# Reshaping a minibinder for a bacterial nucleotidyltransferase

The target was a bacterial nucleotidyltransferase, or possibly one domain of it. The binding site was a mostly helical surface, with nonpolar side chains in the middle and charged ones around the rim.

Target sequence: MALEKERLQKKYKKAIDALATLQEALVDLNESQTLAQCAQRDPERLYKTFRDSLVQRFEYTFDTTWKYLGEYLPAQGRILEIKTPKAIFRECLKAKLLSEKEVIQAIKMVDHRNLTAHGYDELLVEEISGSIPVYAVLLGALLLRAKITE

The binder had 63 residues and met this surface with two helices.

Starting binder: NDDDDEDLKILKAMVERQGRLAKRLESNGDGSNPEEVKIFKSLIGDFYKELEEAEAKRSKEEQ

Backbone model:
Amino acid sequence: MALEKERLQKKYKKAIDALATLQEALVDLNESQTLAQCAQRDPERLYKTFRDSLVQRFEYTFDTTWKYLGEYLPAQGRILEIKTPKAIFRECLKAKLLSEKEVIQAIKMVDHRNLTAHGYDELLVEEISGSIPVYAVLLGALLLRAKITE
Amino acid sequence: NDDDDEDLKILKAMVERQGRLAKRLESNGDGSNPEEVKIFKSLIGDFYKELEEAEAKRSKEEQ
Repeated sequence: MALEKERLQKKYKKAIDALATLQEALVDLNESQTLAQCAQRDPERLYKTFRDSLVQRFEYTFDTTWKYLGEYLPAQGRILEIKTPKAIFRECLKAKLLSEKEVIQAIKMVDHRNLTAHGYDELLVEEISGSIPVYAVLLGALLLRAKITE
Repeated sequence: NDDDDEDLKILKAMVERQGRLAKRLESNGDGSNPEEVKIFKSLIGDFYKELEEAEAKRSKEEQ
């Protein structure tokens, strides 16, 4: 029991730290044009570099968070028939860690995460990166609600 | 408990920065989908309220 809680706490911290890096990437992307101008760099090239970093931070934060929830939910007494991201987020709805409106966004988030694994064109990467602010808030809310207590 | 306080600080810093972004998007209307901005603001508002409640609960428990 003490070792299980400690392992779960380590996974939680990993997800929280990942979220912090994702937020830093969001700030960087939002400031990319100002930074390019100040540094006399190509603004489009710098934007695309920061956008790629943002997507990577999203992938990592998404992965660490749903894997944490996959351990958290059984520790709370829930039964997971299958450990997939969509199944875990649907169980979060049942556990009232997500509202119905939030689970709709969580399912969209899973679909976007899957698309990043297959490569994507310019239009798709812009769509995904444009949604990441919503996803970051959603992931943060999940981590607040699914904190390990006593 | 110190770990819990650090985690709340990280989450609070995130919501404050995202709140500033949401205000800029609302004011400028810079090509963002209005429906997505509305969802974004709603999630930020709910999250900020939850964080304030969590911080208040921590303060009472420490007294």

All structures and binding effects here were computed rather than measured. Each variant made changes to the running best binder and was compared with it.

## Leucine in place of both Arg24 and Glu50

This variant scored far below the starting design. Position 24, on the first helix, only grazed the target's Asn30 with either side chain. On the second helix, Glu50 had formed a salt bridge with the target's Arg145, whereas leucine merely rested against Arg145 and Leu144. Losing that charge pair was a plausible cost.

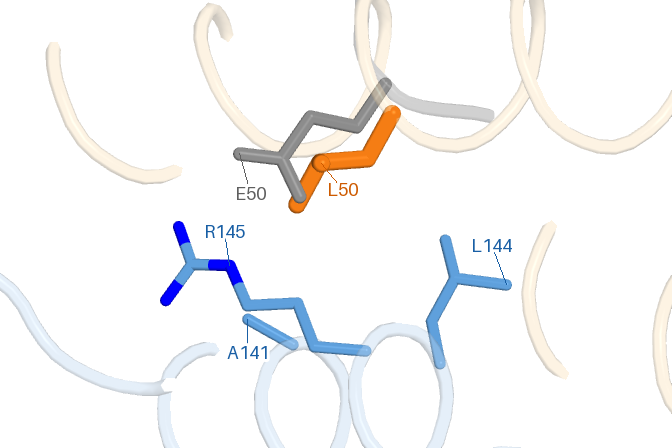
Leucine in place of Glu50 near the target's Leu144 and Arg145, with the old side chain gray, the new one orange and target residues blue. Each close-up shows one of several predicted models, with close polar atoms joined by dashes; the discussion ignores those that don't recur across predictions.

## Arginine in place of Glu36, methionine in place of Phe40

These second-helix changes were predicted to improve binding, and they became part of the running best. Glu36 had hardly reached the target. Arginine, longer and positively charged, formed a salt bridge with the target's Glu127 and hydrogen bonds to its backbone and to Ser131. Met40 kept phenylalanine's packing on the target's Pro133 and Val137 but lost Val134. Arginine looked the likelier contributor, though neither change was tried alone.

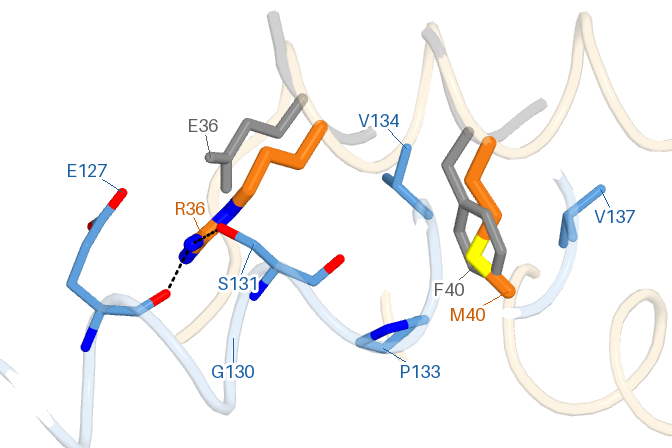
Arginine in place of Glu36 and methionine in place of Phe40, with the target's Glu127, Ser131, Pro133 and Val137.

## Glutamine in place of Leu11, isoleucine in place of Met40

The pair ranked far lower, with no reliable binding position. Leu11, on the first helix, had lain against the target's Ile16, Gly140 and Leu144, and Met40 against Pro133 and Val137. Either the polar glutamine or the stiffer, branched isoleucine might have disturbed that packing.

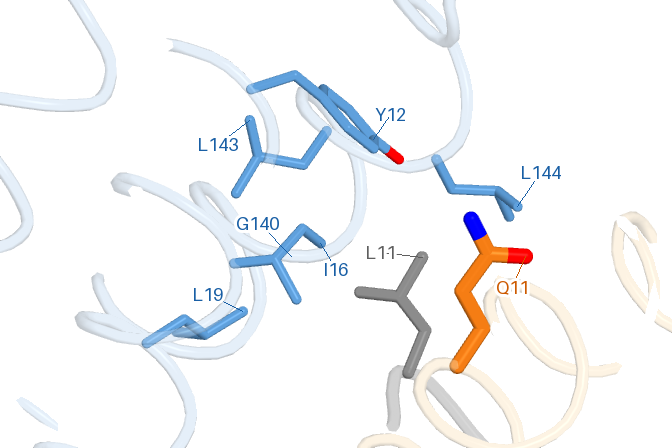
Glutamine in place of Leu11, with the target's Ile16, Gly140 and Leu144.

## Asparagine in place of Gln18, aspartate in place of Arg36

Here the score fell far below the running best. On the first helix, the shorter Asn18 kept a hydrogen bond to the target's Gln23 but lost one to the Pro133 backbone. Asp36 gave up arginine's salt bridge and hydrogen bonds. A short acid was probably a poor match for the target's acidic Glu127.

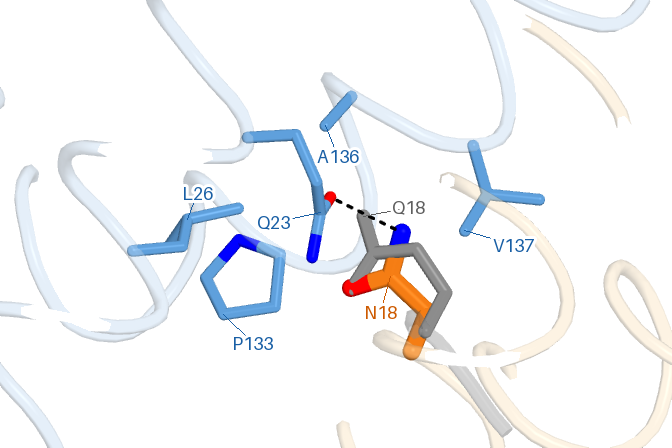
Asparagine in place of Gln18, with the target's Gln23, Pro133 and Val137.

## Glutamate in place of Asp4, asparagine in place of Gln18, methionine in place of Leu43

This combination was predicted to impair binding. Near the start of the first helix, Glu4 kept aspartate's charge but lost its salt bridge to the target's Lys147, a possible cause. Asn18 again missed the Pro133 backbone. On the second helix, Met43 traded the target's Glu102 for Val134 and Leu138 while staying on Val137.

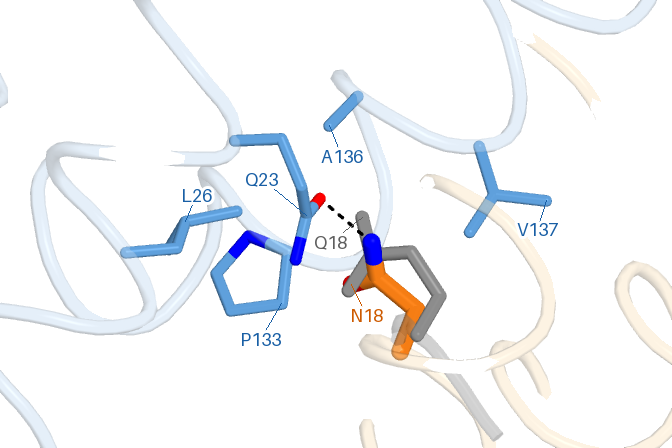
Asparagine in place of Gln18 beside the target's Gln23, Ala136 and Val137.

## Glutamine in place of Glu6, leucine in place of Gln18, asparagine in place of Ile39

The variant ranked far lower and could not be placed confidently on the target. Glu6, on the first helix, had only brushed the target's Lys13, while Ile39, on the second, had leaned on Gln105. Leucine could not supply Gln18's hydrogen bonds, which may have mattered.

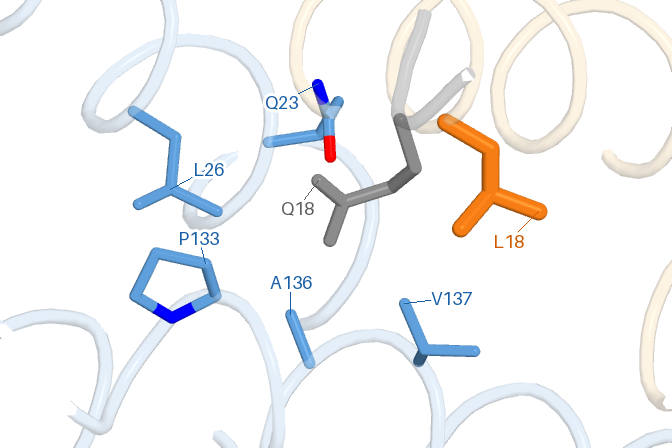
Leucine in place of Gln18, laid onto the earlier design's pose, with the target's Gln23, Pro133 and Val137.

## Valine in place of Leu43, tyrosine in place of Phe47, isoleucine in place of Leu51

These changes scored far below the running best and left the binding position uncertain. The original second-helix residues had covered a strip of the target including Val137, Gly140, Ala141 and Leu144. Valine and isoleucine branch near the backbone and favor helices less than leucine, while tyrosine adds a hydroxyl that needs room. Any of these might have spoiled the fit.

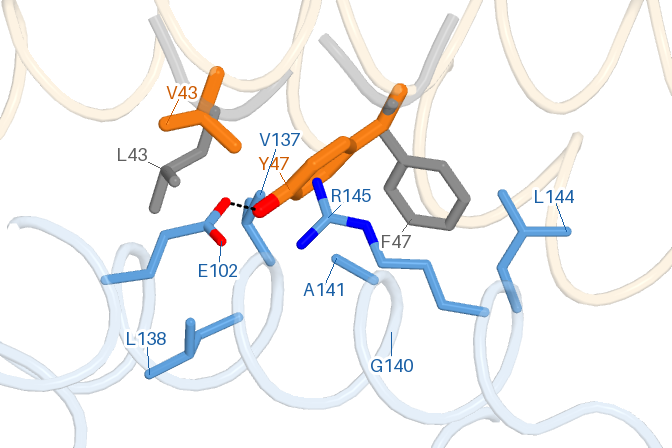
Tyrosine in place of Phe47 and valine in place of Leu43, with the target's Glu102, Val137, Ala141 and Leu144.

## Isoleucine in place of Arg17, glutamate in place of Leu25

These first-helix changes left the ranking about level and were not kept. Ile17 preserved arginine's contact with the target's Gln23 and added Val27, while Glu25 let go of Pro133. The gain and loss may have cancelled, or both may have been minor.

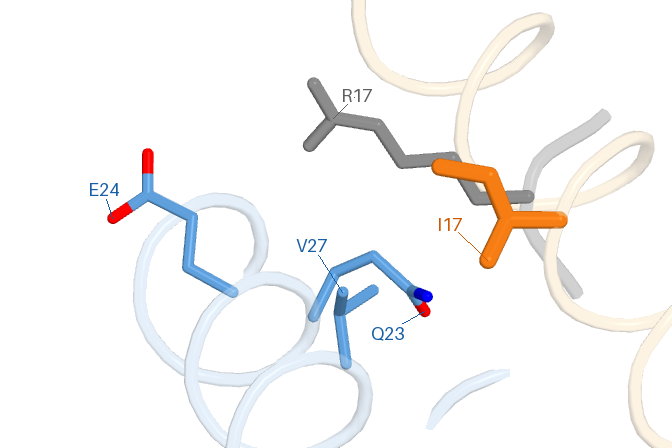
Isoleucine in place of Arg17, with the target's Gln23 and Val27.

## Glycine in place of Asn1, leucine in place of Asp7, isoleucine in place of Leu21

A large drop in predicted binding followed. The binder's first residue stayed clear of the target. On the first helix, Leu7 packed against the target's Ile16, Leu143, Leu144 and Lys147, but Asp7's salt bridge to Lys13 disappeared, as did Asp4's to Lys147. Ile21 lost the target's Leu26 and Pro133, keeping Asn30. The new nonpolar packing apparently could not repay those losses.

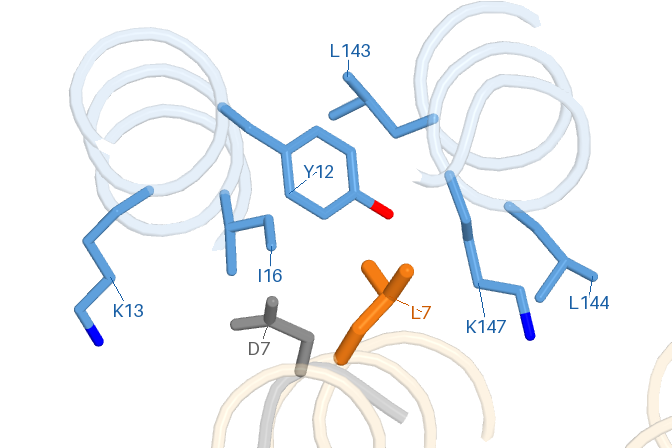
Leucine in place of Asp7, with the target's Lys13, Ile16, Leu144 and Lys147.

## Histidine in place of Arg17, tyrosine in place of Arg24

This variant ranked lower. His17 gained a hydrogen bond to the target's Gln23 and touched Val27. Tyr24 lost the contact with the target's Asn30 that arginine had by then acquired, and the binder's Leu21 slipped off Leu26. With gains and losses mixed, the contacts offered no clear explanation.

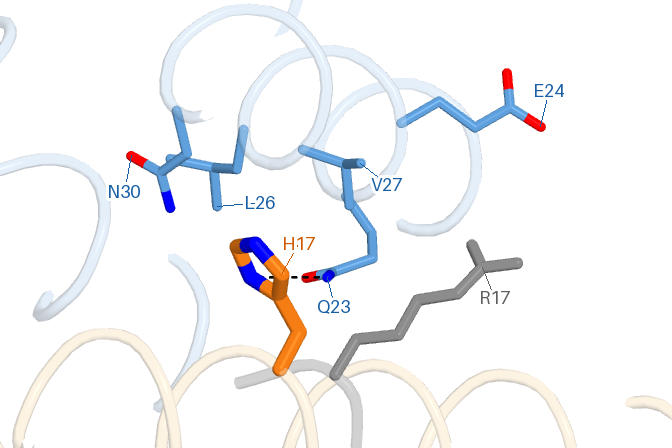
Histidine in place of Arg17, with the target's Gln23, Val27 and Asn30.

## Alanine in place of Arg17, tyrosine in place of Ala54

The pair scored above the running best and replaced it. Ala17, small and helix-favoring, still touched the target's Gln23. Late in the second helix, Ala54 had scarcely reached the target's Leu144, whereas tyrosine's ring lay against both Leu144 and Lys147. Either the added coverage or the trimmed side chain could have helped.

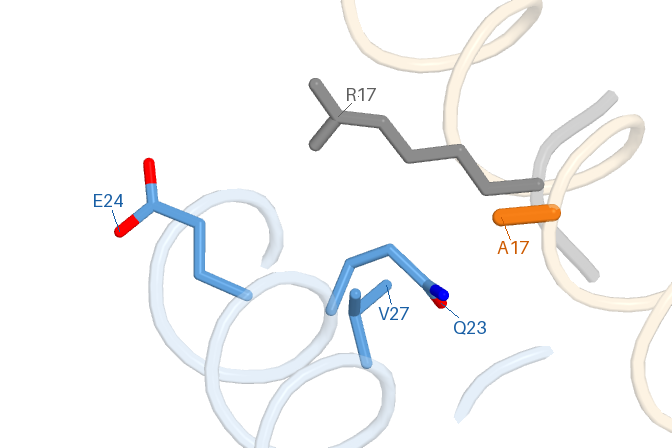
Alanine in place of Arg17, with the target's Gln23, Glu24 and Val27.

## Glycine in place of Asp30, methionine in place of Leu43

Predicted binding was essentially unchanged, so the running best stood. The binder's position 30 sat in a loop with no lasting target contact. Met43 again reached the target's Val134 and Leu138, but the binder's Ser42 and Asp46 lost polar contacts with Lys101, perhaps offsetting that packing.

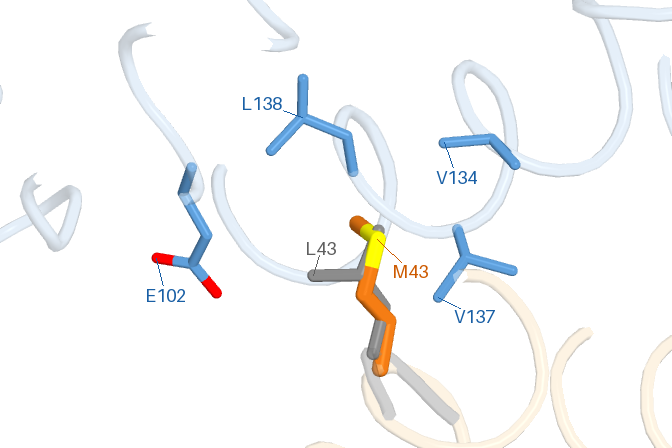
Methionine in place of Leu43, with the target's Glu102, Val134, Val137 and Leu138.

## Glutamine in place of Glu6, leucine in place of both Phe47 and Tyr54

This variant ranked about the same and was set aside. Gln6 lost a salt bridge that Glu6 had by then formed with the target's Lys13. Leu47 held Ala141 and Leu144 but not Gly140, and Leu54 only skimmed Leu144. Neither aromatic ring seemed essential.

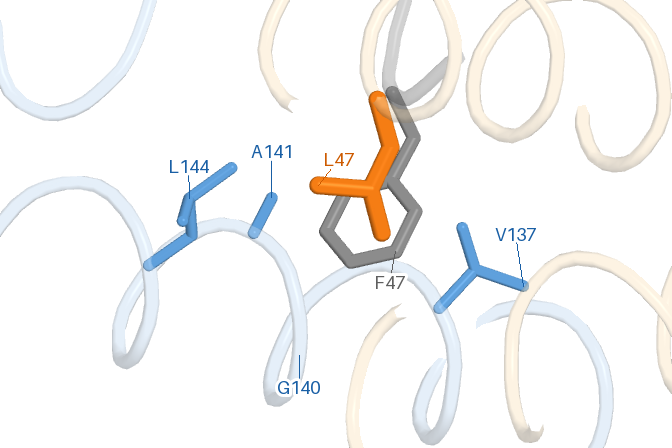
Leucine in place of Phe47, with the target's Gly140, Ala141 and Leu144.

## Asparagine in place of Gln18, glutamine in place of Phe47

The score held roughly steady, and neither change was adopted. Asn18 retained the hydrogen bond to the target's Gln23. Gln47 packed on Ala141 and Leu144 and hydrogen-bonded to the Val137 backbone, suggesting that a polar side chain could sit here when it found a partner.

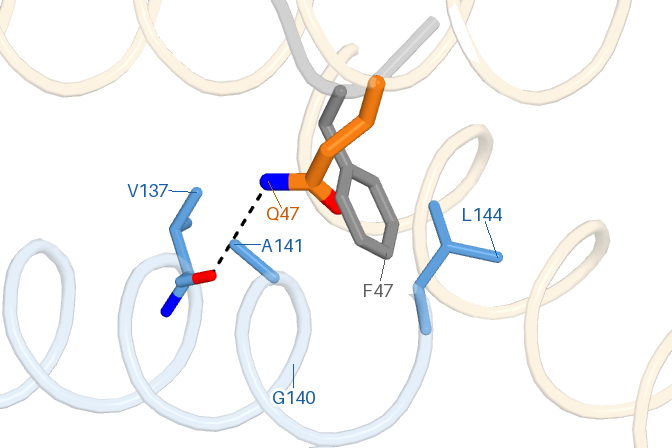
Glutamine in place of Phe47, with the target's Val137, Ala141 and Leu144.

## Alanine in place of Ile10, leucine in place of Gln18, glutamine in place of Arg36

Together these were predicted to impair binding. On the first helix, Ala10 gave up most of isoleucine's contact with the target's Ile16 and Ala20. Leu18 packed on Ala136 and Val137 without bonding to Gln23. Neutral Gln36 touched Ser131 and Val134 but lost the Glu127 salt bridge and arginine's hydrogen bonds. Each loss could have contributed.

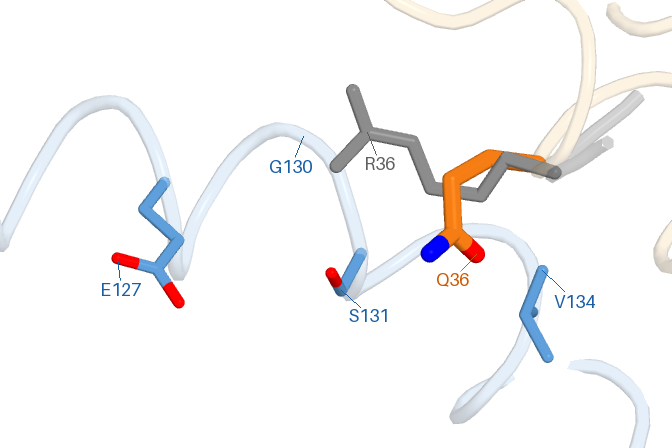
Glutamine in place of Arg36, with the target's Glu127, Ser131 and Val134.

## Isoleucine in place of Gln18, tryptophan in place of Phe47

The variant scored below the running best. Ile18 exchanged the hydrogen bond to the target's Gln23 for packing on Leu26 and Pro133. Bulky Trp47 gained Val137 but lost Leu144, and the binder's Ile44 came off Val137. The missing hydrogen bond or crowding by the larger ring may have been responsible.

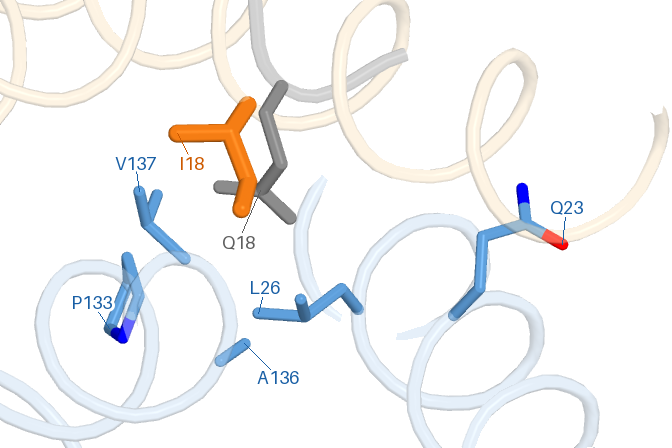
Isoleucine in place of Gln18, with the target's Gln23, Leu26, Pro133 and Val137.

## Phenylalanine in place of Ala17, serine in place of Leu21

This pair ranked lower. Phe17 spread across the target's Gln23, Leu26, Val27 and Asn30, but little Ser21 lost leucine's hold on Asn30 and Pro133. The binder's Gln18 also switched its hydrogen bond from Gln23 to the Pro133 backbone. The ring seemingly could not make up for the missing leucine.

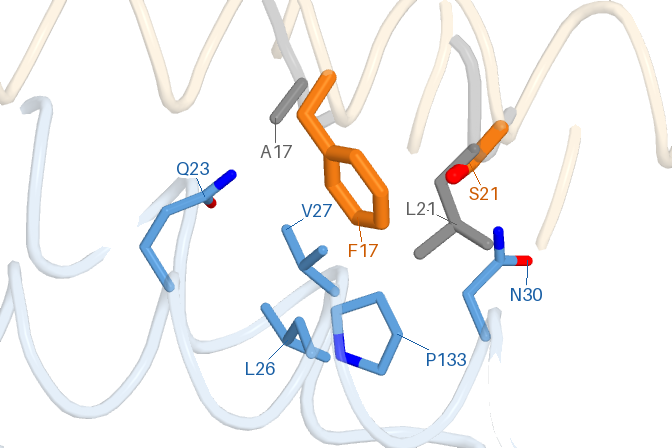
Phenylalanine in place of Ala17 and serine in place of Leu21, with the target's Gln23, Leu26, Asn30 and Pro133.

## Glutamate in place of Ile10, methionine in place of Leu43, glutamine in place of Phe47

This trio was predicted to improve binding and became the running best. Glu10 formed a salt bridge with the target's Lys13 and kept touching Ile16, although it sat near the like-charged Asp17. Met43 added Val134 and Leu138 while retaining Glu102, and Gln47 again bonded to the Val137 backbone. Those two changes had each appeared in a level-scoring variant, so the gain may have come from Glu10 or from the combination.

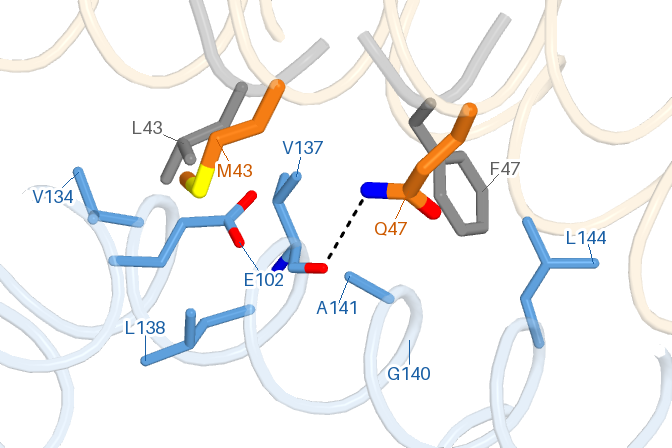
Glutamine in place of Phe47 and methionine in place of Leu43, with the target's Val134, Val137, Leu138 and Leu144.

## Asparagine in place of Leu11, methionine in place of Ile39

The ranking barely moved, and the running best stayed. Asn11 lost packing on the target's Ile16, Leu143 and Lys147 but kept Leu144 and hydrogen-bonded to Tyr12. Met39 settled against Gln105, which isoleucine was by then only grazing. These gains may have compensated, so position 11 did not strictly need a nonpolar residue.

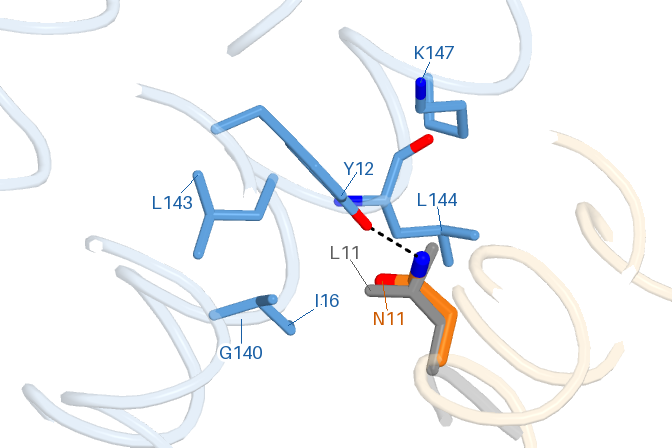
Asparagine in place of Leu11, with the target's Tyr12, Ile16, Leu144 and Lys147.

## What this target wants from a binder

The best design carried Glu10, Ala17, Arg36, Met40, Met43, Gln47 and Tyr54 as its changes. It ranked far above the start, with a confidently predicted interface.

Final binder: NDDDDEDLKELKAMVEAQGRLAKRLESNGDGSNPERVKIMKSMIGDQYKELEEYEAKRSKEEQ

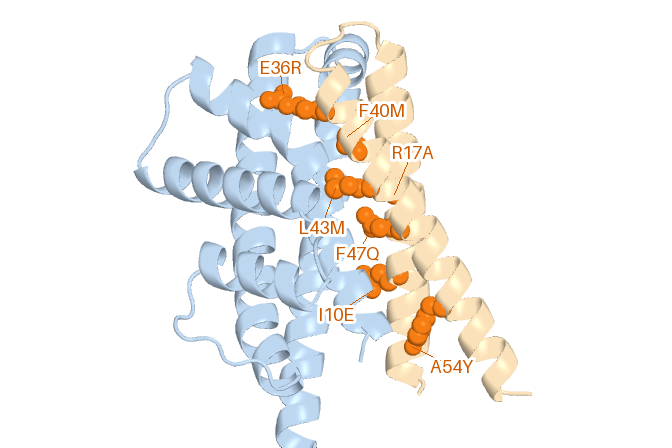
The final complex, with the target pale blue, the binder pale orange and side chains that differ from the start as orange spheres.

The predictions favored complementary charges around the rim. The binder's Arg36 paired with the target's Glu127, Asp4 and Asp7 with Lys147, Glu10 with Lys13, and Glu50 with Arg145.

In the middle, they favored medium-sized nonpolar side chains. The binder's Leu11, Met14 and Leu21 followed the target's helix from Ile16 to Asn30, while Met40, Met43 and Ile44 surrounded Val137 and Leu51 covered Leu144. Glutamines at binder positions 18 and 47 combined packing with hydrogen bonds to the target's backbone, and position 17 needed no more than alanine.

Variants ranked lower whenever they replaced Arg36, Arg24 or Leu21, made position 18 nonpolar, put leucine at 7 or 50, or enlarged the ring at 47. Those changes always came with others, so each remained a suspected liability. Overall, the predictions argued against giving up a salt bridge or a well-placed amide simply to add nonpolar contact.